# Side-chain replacements in a minibinder against a DNA glycosylase family protein

The target is a DNA-formamidopyrimidine glycosylase family protein from Gammaproteobacteria, possibly a single domain of it, and the binder is a 73-residue helical minibinder.

Target sequence: ETSRRGIEPYLVGHSIQYAGVRNARLRWPVSEQILTLSDRPVLSVQRRAKYLLIELENGWIIVHLGMSGSLRMLREENEDEAGKHDHVDLVISNGMILRYTDPRRFGAWLWCEDLA

Starting design: QSEAFIRRVAEIYYKFVMEGKSRRFRRQFLAGFSNEIRREVAEVLRELMRENGVDPRDYPEAFEIVLEPRENQ

The predicted pose of the binder on its target:
């Protein structure tokens, strides 16, 4: 819930320009659908148990942080260089970046067309 | 990697080139793709430009960036 509240205002109503995936070898390999995201509006951001759910018009990005993963919002203009544990950035149309950091790479970034 | 995947990546990159996205922005987009994928993307980028009436020779920086070698990731 805290992660959702710190993230939702920066995502909902804006578009993901692309997902910068520096390391696709997480708990599972990051799918091609995430690797090829472009200009996709974010409809909602929700939390279910240990997952953050990002709704797009054509599916959902499911983020599981595991025990060592974290997310933070950055401004593109003030972005620090990515470190070796910064594996995924969602670059947002409003100049913000959602950055996933995970020293152990035990988290997951998954794609699902229908959560039902 | 399939031809469809390569073409989709090239289409996204082409869009960013035509929109005038910065070198930093485009490098960040490309950062996770292997040198093999980048070479394939560059070939498709040339085809995409031709299909849209764009001369690839007018965009030498776009090819320079996509073909930058990925050494250690």
């Amino acid at each position: 819930e805290t992660s959702r509240r710190g993230i939702e205002p920066y995502l909902v109503g804006h578009s993901i320009q692309y997902a910068g995936v520096r390391n696709a070898r997480l708990r599972w390999p990051v799918s091609e659908q995430i690797l090829t995201l472009s200009d996709r509006p974010v409809l909602s951001v929700q939390r279910r148990a240990k997952y953050l759910l990002i709704e797009l018009e054509n599916g959902w990005i499911i983020v599981h942080l595991g025990m060592s993963g974290s997310l933070r919002m950055l401004r593109e203009e003030n972005e620090d260089e990515a470190g070796k544990h910064d594996h995924v950035d969602l670059v947002i149309s409003n100049g913000m970046i959602l950055r996933y950091t995970d020293p152990r790479r035990f988290g997951a970034w998954l794609w699902c067309e229908d959560l039902a | 990697q399939s031809e469809a995947f390569i073409r989709r990546v090239a289409e996204i990159y082409y869009k960013f080139v035509m929109e005038g996205k910065s070198r930093r922005f485009r490098r960040q987009f490309l950062a996770g793709f292997s040198n093999e994928i980048r070479r394939e993307v560059a070939e498709v980028l040339r085809e995409l430009m031709r299909e849209n009436g764009v001369d690839p020779r007018d965009y030498p920086e776009a090819f320079e960036i996509v073909l930058e070698p990925r050494e250690n990731q």

All structures and changes in binding described here are computed, and none has been checked by measurement.

The starting design docks mainly through its first two helices. On helix 1, F5, R8 and I12 lie along a target helix carrying E32, L35 and T36, while K15 reaches the target's S38 and D39. The binder's F16, F25 and F29 gather around the target's Y18, on a strand. From helix 2, R24 and Q28 make polar contacts with the target's E79, and Q28 also with its R22.

Each variant is compared with the incumbent, the best design up to that point. Replacements always refer to binder positions.

## 1. F16L

F16L comes out far behind the starting design in the prediction. The phenylalanine, on helix 1, rests against the target's Y18, but with leucine the binder cannot be placed reliably, so there are no new contacts to compare. The smaller side chain may give Y18 too little support in this setting.

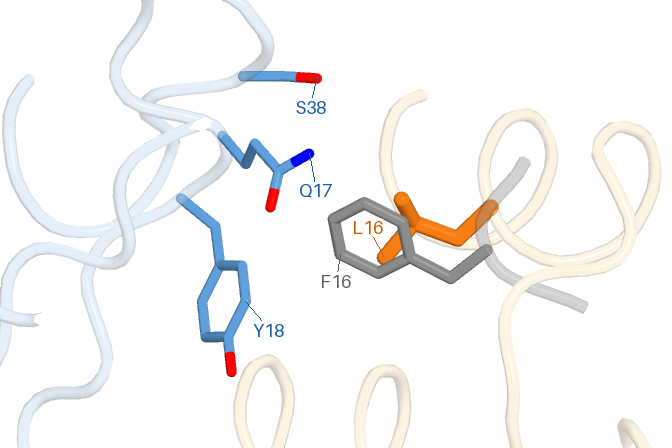
F16L beside the target's Q17, Y18 and S38, with the old side chain gray, the new one orange and target residues blue. Each close-up shows one of several predicted models, with close polar atoms joined by dashes; the text goes by what most predictions agree on, which may be fewer bonds.

## 2. F25Q+E71R

With F25Q+E71R, predicted affinity is higher. On helix 2, F25 lay against the target's Q17 and Y18, with a backbone hydrogen bond to Y18; glutamine instead hydrogen-bonds to the target's E76. The binder's K21 and Q28 settle against Y18, and Q28 gains a hydrogen bond to the target's D89, although those to its Q17 and S38 are lost.

A polar amide plausibly suits this acidic neighborhood. Position 71, in the tail, makes no lasting contact before or after, but the two effects cannot be separated here. Both replacements enter the incumbent.

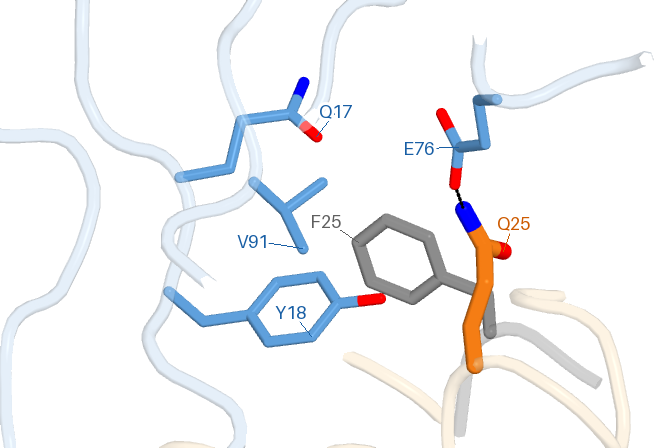
F25Q with the target's Q17, Y18, E76 and V91.

## 3. F5Y

The predicted effect of F5Y is negative. Phenylalanine on helix 1 touches the target's E32, L35 and T36, whereas tyrosine keeps E32 and T36 but loses L35. The added hydroxyl may pull the ring away from that nonpolar side chain.

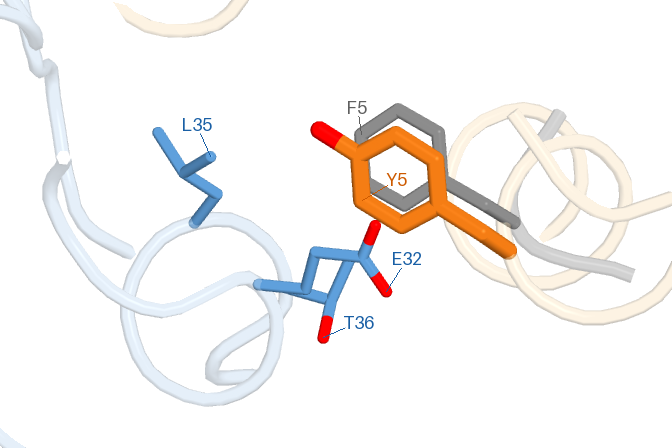
F5Y next to the target's E32, L35 and T36.

## 4. I12Q+E61D

I12Q+E61D is predicted to destabilize the complex greatly. I12, on helix 1, sits against the target's T36 and S38, while E61, on helix 4, has no consistent contact. The variant yields no trustworthy binding arrangement. Putting a polar group in place of a nonpolar contact is the likelier cause, though the pair does not isolate it.

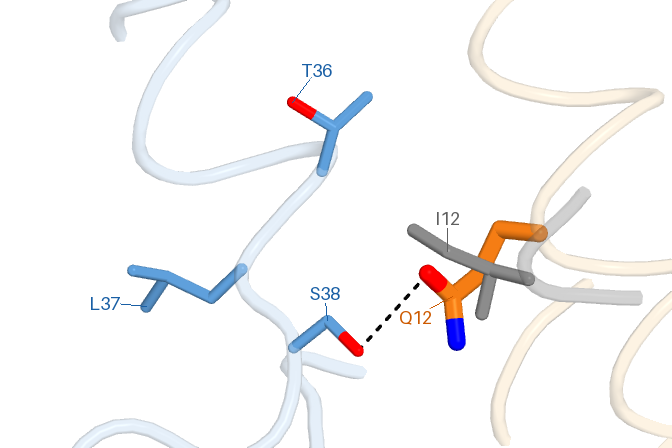
I12Q near the target's T36, L37 and S38.

## 5. I12V

I12V also falls far behind in the prediction. Valine keeps isoleucine's branched, nonpolar character and is only one carbon smaller, yet the binder's placement becomes uncertain. This incumbent may depend on a close fit against the target's T36 and S38.

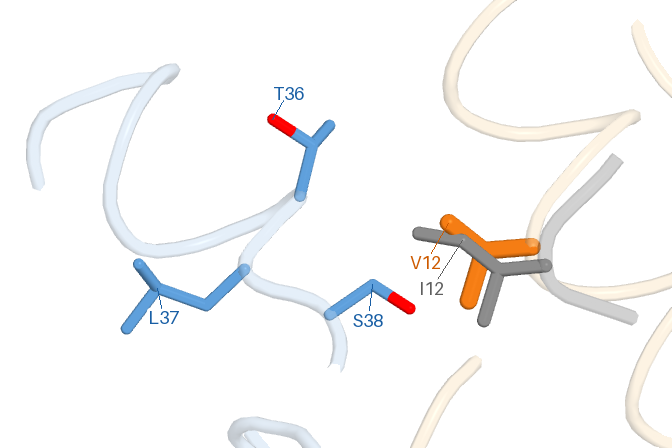
I12V alongside the target's T36, L37 and S38.

## 6. G32S

G32S leaves predicted affinity essentially unchanged. The glycine, in the loop after helix 2, forms a backbone-to-backbone hydrogen bond with the target's V21. Serine still bonds to that backbone and also leans on V21, but the extra contact brings no evident benefit. The incumbent keeps glycine.

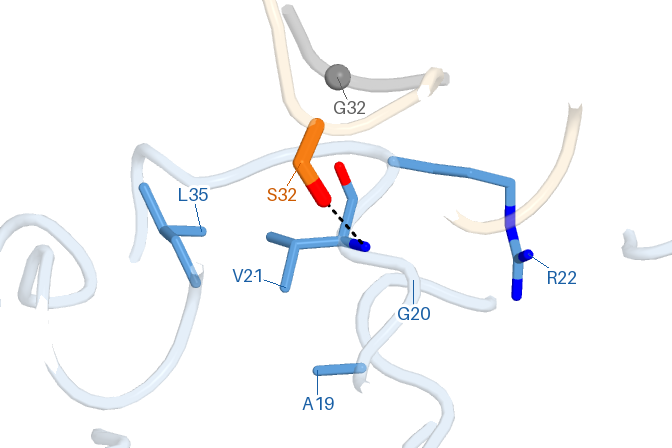
G32S with the target's A19, G20, V21, R22 and L35.

## 7. F16L

F16L, now made on the design carrying F25Q+E71R, comes out ahead in the prediction. Leucine retains phenylalanine's contact with the target's Y18. The binder's K21 leaves Y18, and its E19 again approaches the target's similarly charged D39, neither of which explains a gain.

The same replacement did badly in variant 1, so its value depends on its surroundings. Perhaps removing F25 changes the packing around Y18 so that leucine fits. F16L joins the incumbent.

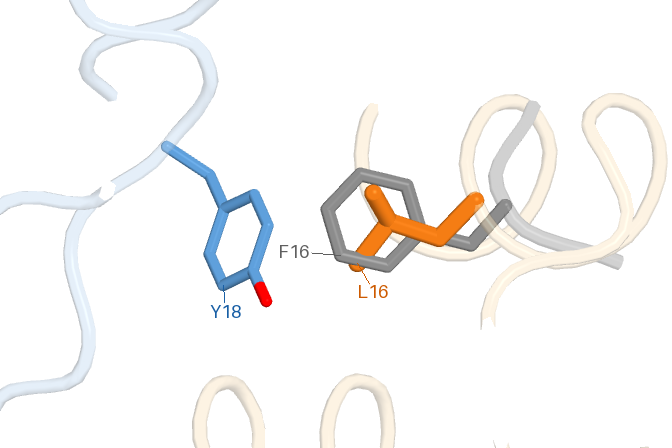
F16L against the target's Y18.

## 8. Q28H

Q28H is predicted to stabilize the complex. Glutamine on helix 2 touched the target's Y18 and hydrogen-bonded to Y18 and D89. Histidine gives up Y18, keeps a bond to D89, and nestles against the target's G20, E79 and D89. The binder's R24 also gains salt bridges with the target's E76 and E79.

The imidazole offers both a flat packing surface and a hydrogen-bond donor, which probably suits a site lined by glycine and carboxylates. Q28H is carried forward.

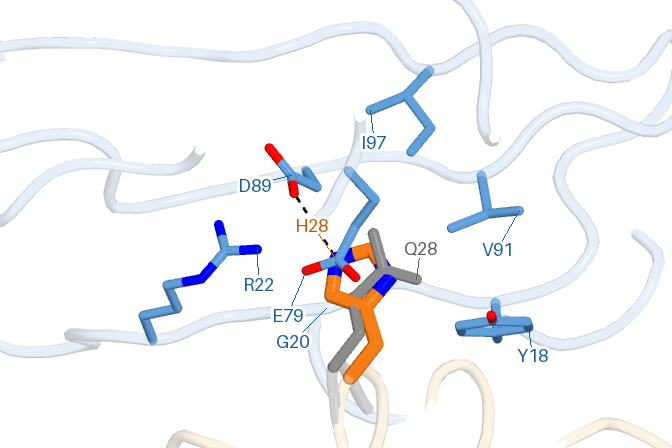
Q28H among the target's Y18, G20, R22, E79, D89, V91 and I97.

## 9. K15R+F29I

Predicted affinity is much lower with K15R+F29I. In the incumbent, K15 on helix 1 pairs with the target's D39, and F29 on helix 2 rests on its Y18. The variant has no dependable modelled placement. Arginine preserves the charge while isoleucine removes an aromatic ring, so F29I is the more natural suspect, but either could be responsible.

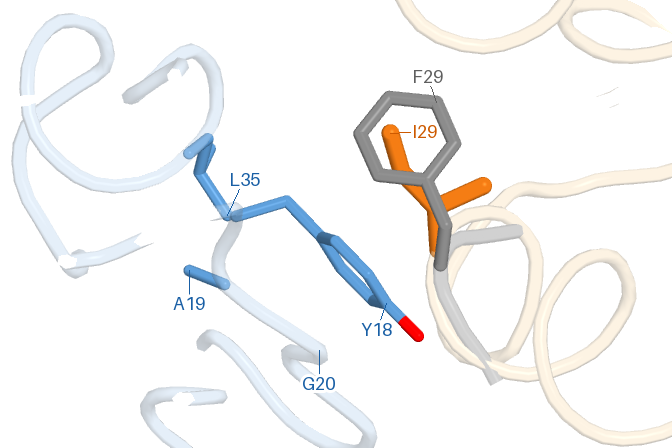
F29I near the target's Y18, A19, G20 and L35.

## 10. R8L

For R8L, the predicted effect is strongly negative. In the incumbent, this helix 1 arginine forms a salt bridge with the target's E32 and lies against its T36. Leucine keeps only the T36 contact, and the bridge between the binder's R24 and the target's E76 also disappears. Nonpolar packing alone seems a poor substitute for the charge pair.

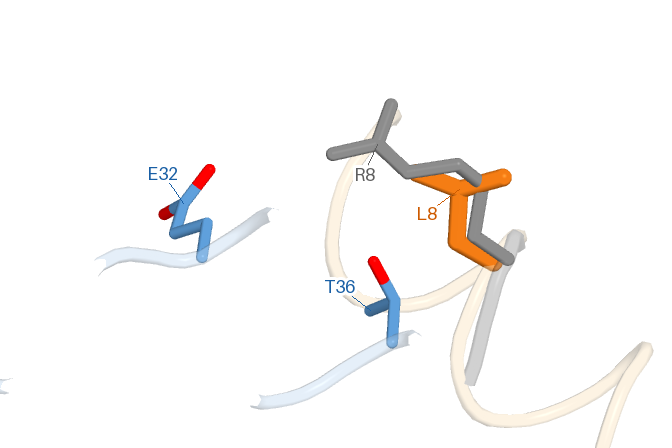
R8L beside the target's E32 and T36.

## 11. I12V+G32S

I12V+G32S comes out level with the incumbent in the prediction. Valine holds isoleucine's contacts with the target's T36 and S38. Serine preserves the backbone bond to the target's V21 and adds packing there, while the binder's F33 moves against the target's L35.

Valine is therefore tolerated here, unlike in variant 5. Either G32S or the intervening F16L and Q28H could account for the difference. Neither new replacement is kept.

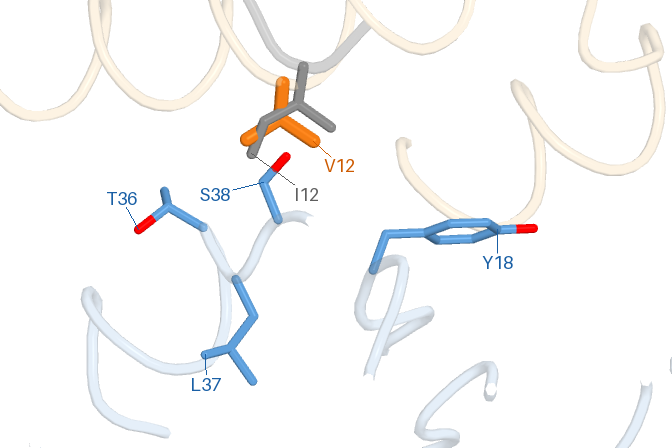
I12V with the target's Y18, T36, L37 and S38.

## 12. Q25F

Q25F, which restores the original residue, is predicted to destabilize the complex substantially. Glutamine's hydrogen bond to the target's E76 gives way to a ring lying against Y18 and E76, with a backbone bond to Y18. The binder's H28 gains a bond to Y18, but its L16 loses touch with that residue, and its R24 loses the E76 salt bridge.

This isolates position 25 and supports glutamine there. The ring probably crowds Y18 while offering the carboxylate no good partner.

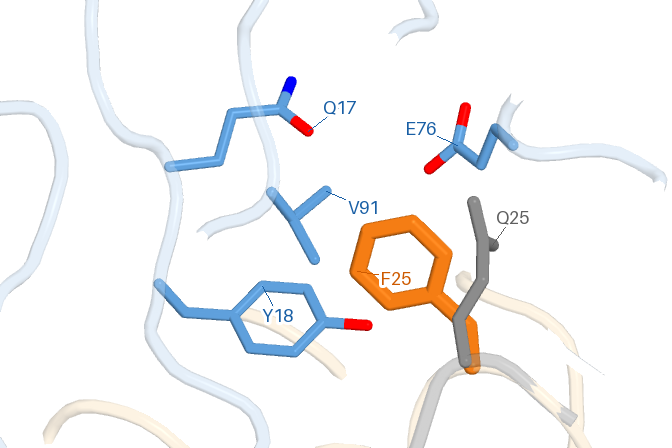
Q25F with the target's Q17, Y18, E76 and V91.

## 13. K21N

The predicted effect of K21N is neutral. This lysine, in the loop between helices 1 and 2, only grazes the target's Q17, and asparagine makes no persistent contact. Little appears to be at stake here, and lysine stays.

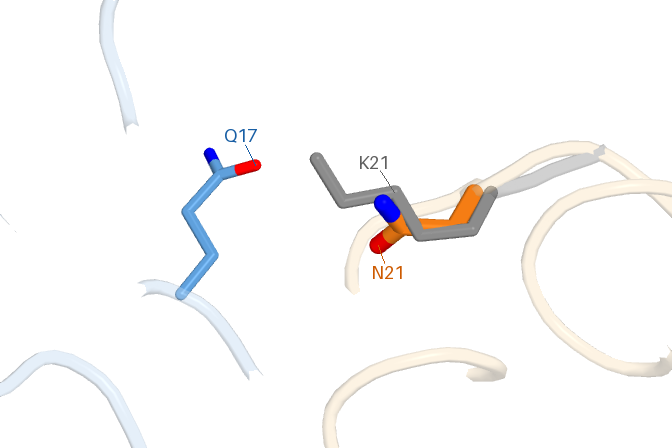
K21N near the target's Q17.

## 14. F33R

F33R ends up far behind in the prediction. F33, in the loop after helix 2, only brushes the target's L35, yet with arginine no reliable complex emerges. So slight a contact does not explain the loss. The ring may support the binder's own structure, or a charge may be unwelcome beside L35.

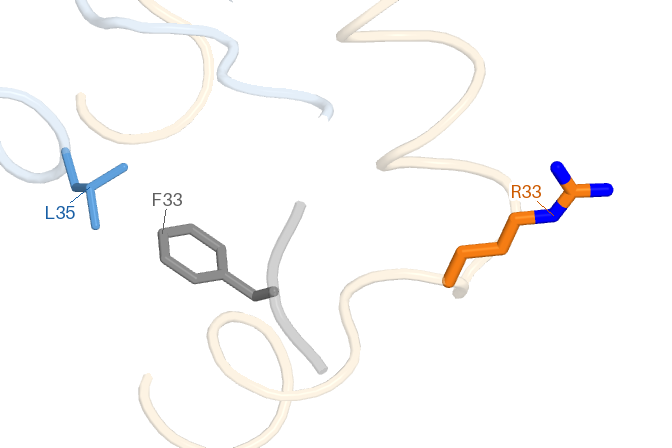
F33R near the target's L35, with the variant laid onto the earlier design's pose.

## 15. F33Y

With F33Y, predicted affinity is about the same. Tyrosine makes the same marginal contact with the target's L35 as phenylalanine. Together with variant 14, this suggests that the position favors an aromatic ring and has room for a hydroxyl. The incumbent retains F33.

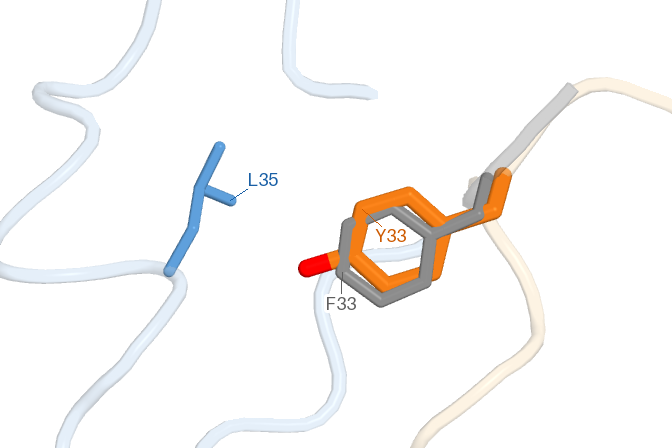
F33Y beside the target's L35.

## 16. R24Y

R24Y gives a much lower predicted affinity. The helix 2 arginine forms salt bridges with the target's E76 and E79, whereas tyrosine only touches and hydrogen-bonds to E79. A new bond from the binder's H28 to the target's R22 does not compensate. This acidic loop apparently calls for a positive charge.

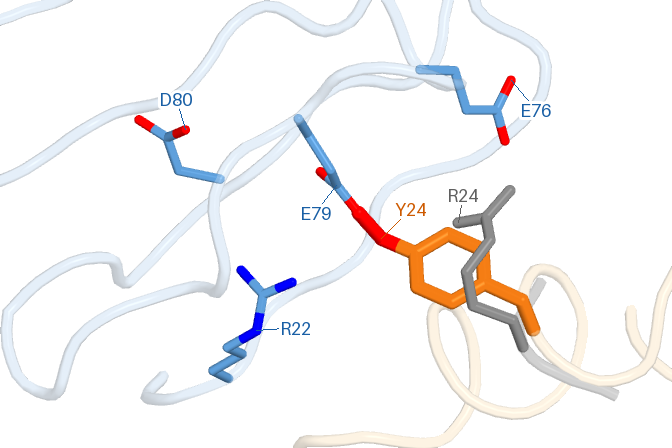
R24Y with the target's R22, E76, E79 and D80.

## The final design

The best design overall is variant 8, carrying F16L+F25Q+Q28H+E71R. It comes out far ahead of the starting design in the prediction, and its interface is modelled with confidence.

Final sequence: QSEAFIRRVAEIYYKLVMEGKSRRQRRHFLAGFSNEIRREVAEVLRELMRENGVDPRDYPEAFEIVLEPRRNQ

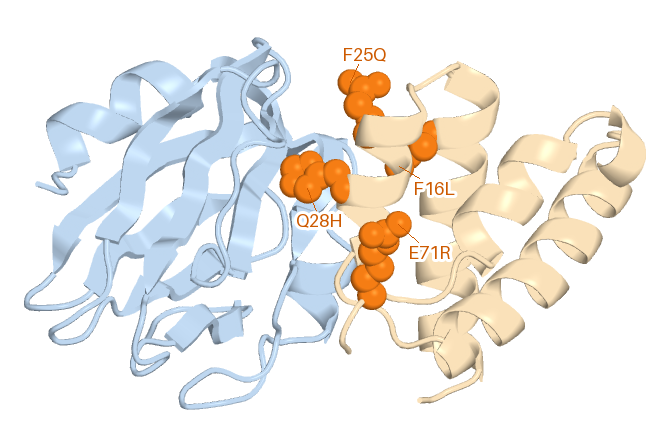
The whole final complex, with the target pale blue, the binder pale orange and the side chains that differ from the start as orange spheres.

## What this target wants from a binder

At the target's acidic patch of E76, E79 and D89, the predictions favor positive charge and hydrogen-bond donors on binder helix 2: arginine at 24, glutamine at 25 and histidine at 28. Tyrosine at 24 and phenylalanine at 25 are best avoided.

Around the target's Y18, they favor nonpolar packing, supplied by the binder's L16 and F29. Leucine at 16 helps only after F25Q+E71R. The binder's F29 and its K15, which pairs with the target's D39, are worth retaining, though they were only changed together.

Along the target's helix, the predictions favor phenylalanine over tyrosine at binder position 5, for contact with L35, and arginine over leucine at 8, to pair with E32. Isoleucine is the safest choice at 12, since valine is tolerated in only one setting.

In the binder's loops, position 21 accepts lysine or asparagine, and 32 accepts glycine or serine, both of which bond to the backbone of the target's V21. At 33, the predictions favor an aromatic ring over arginine, even though it scarcely reaches the target.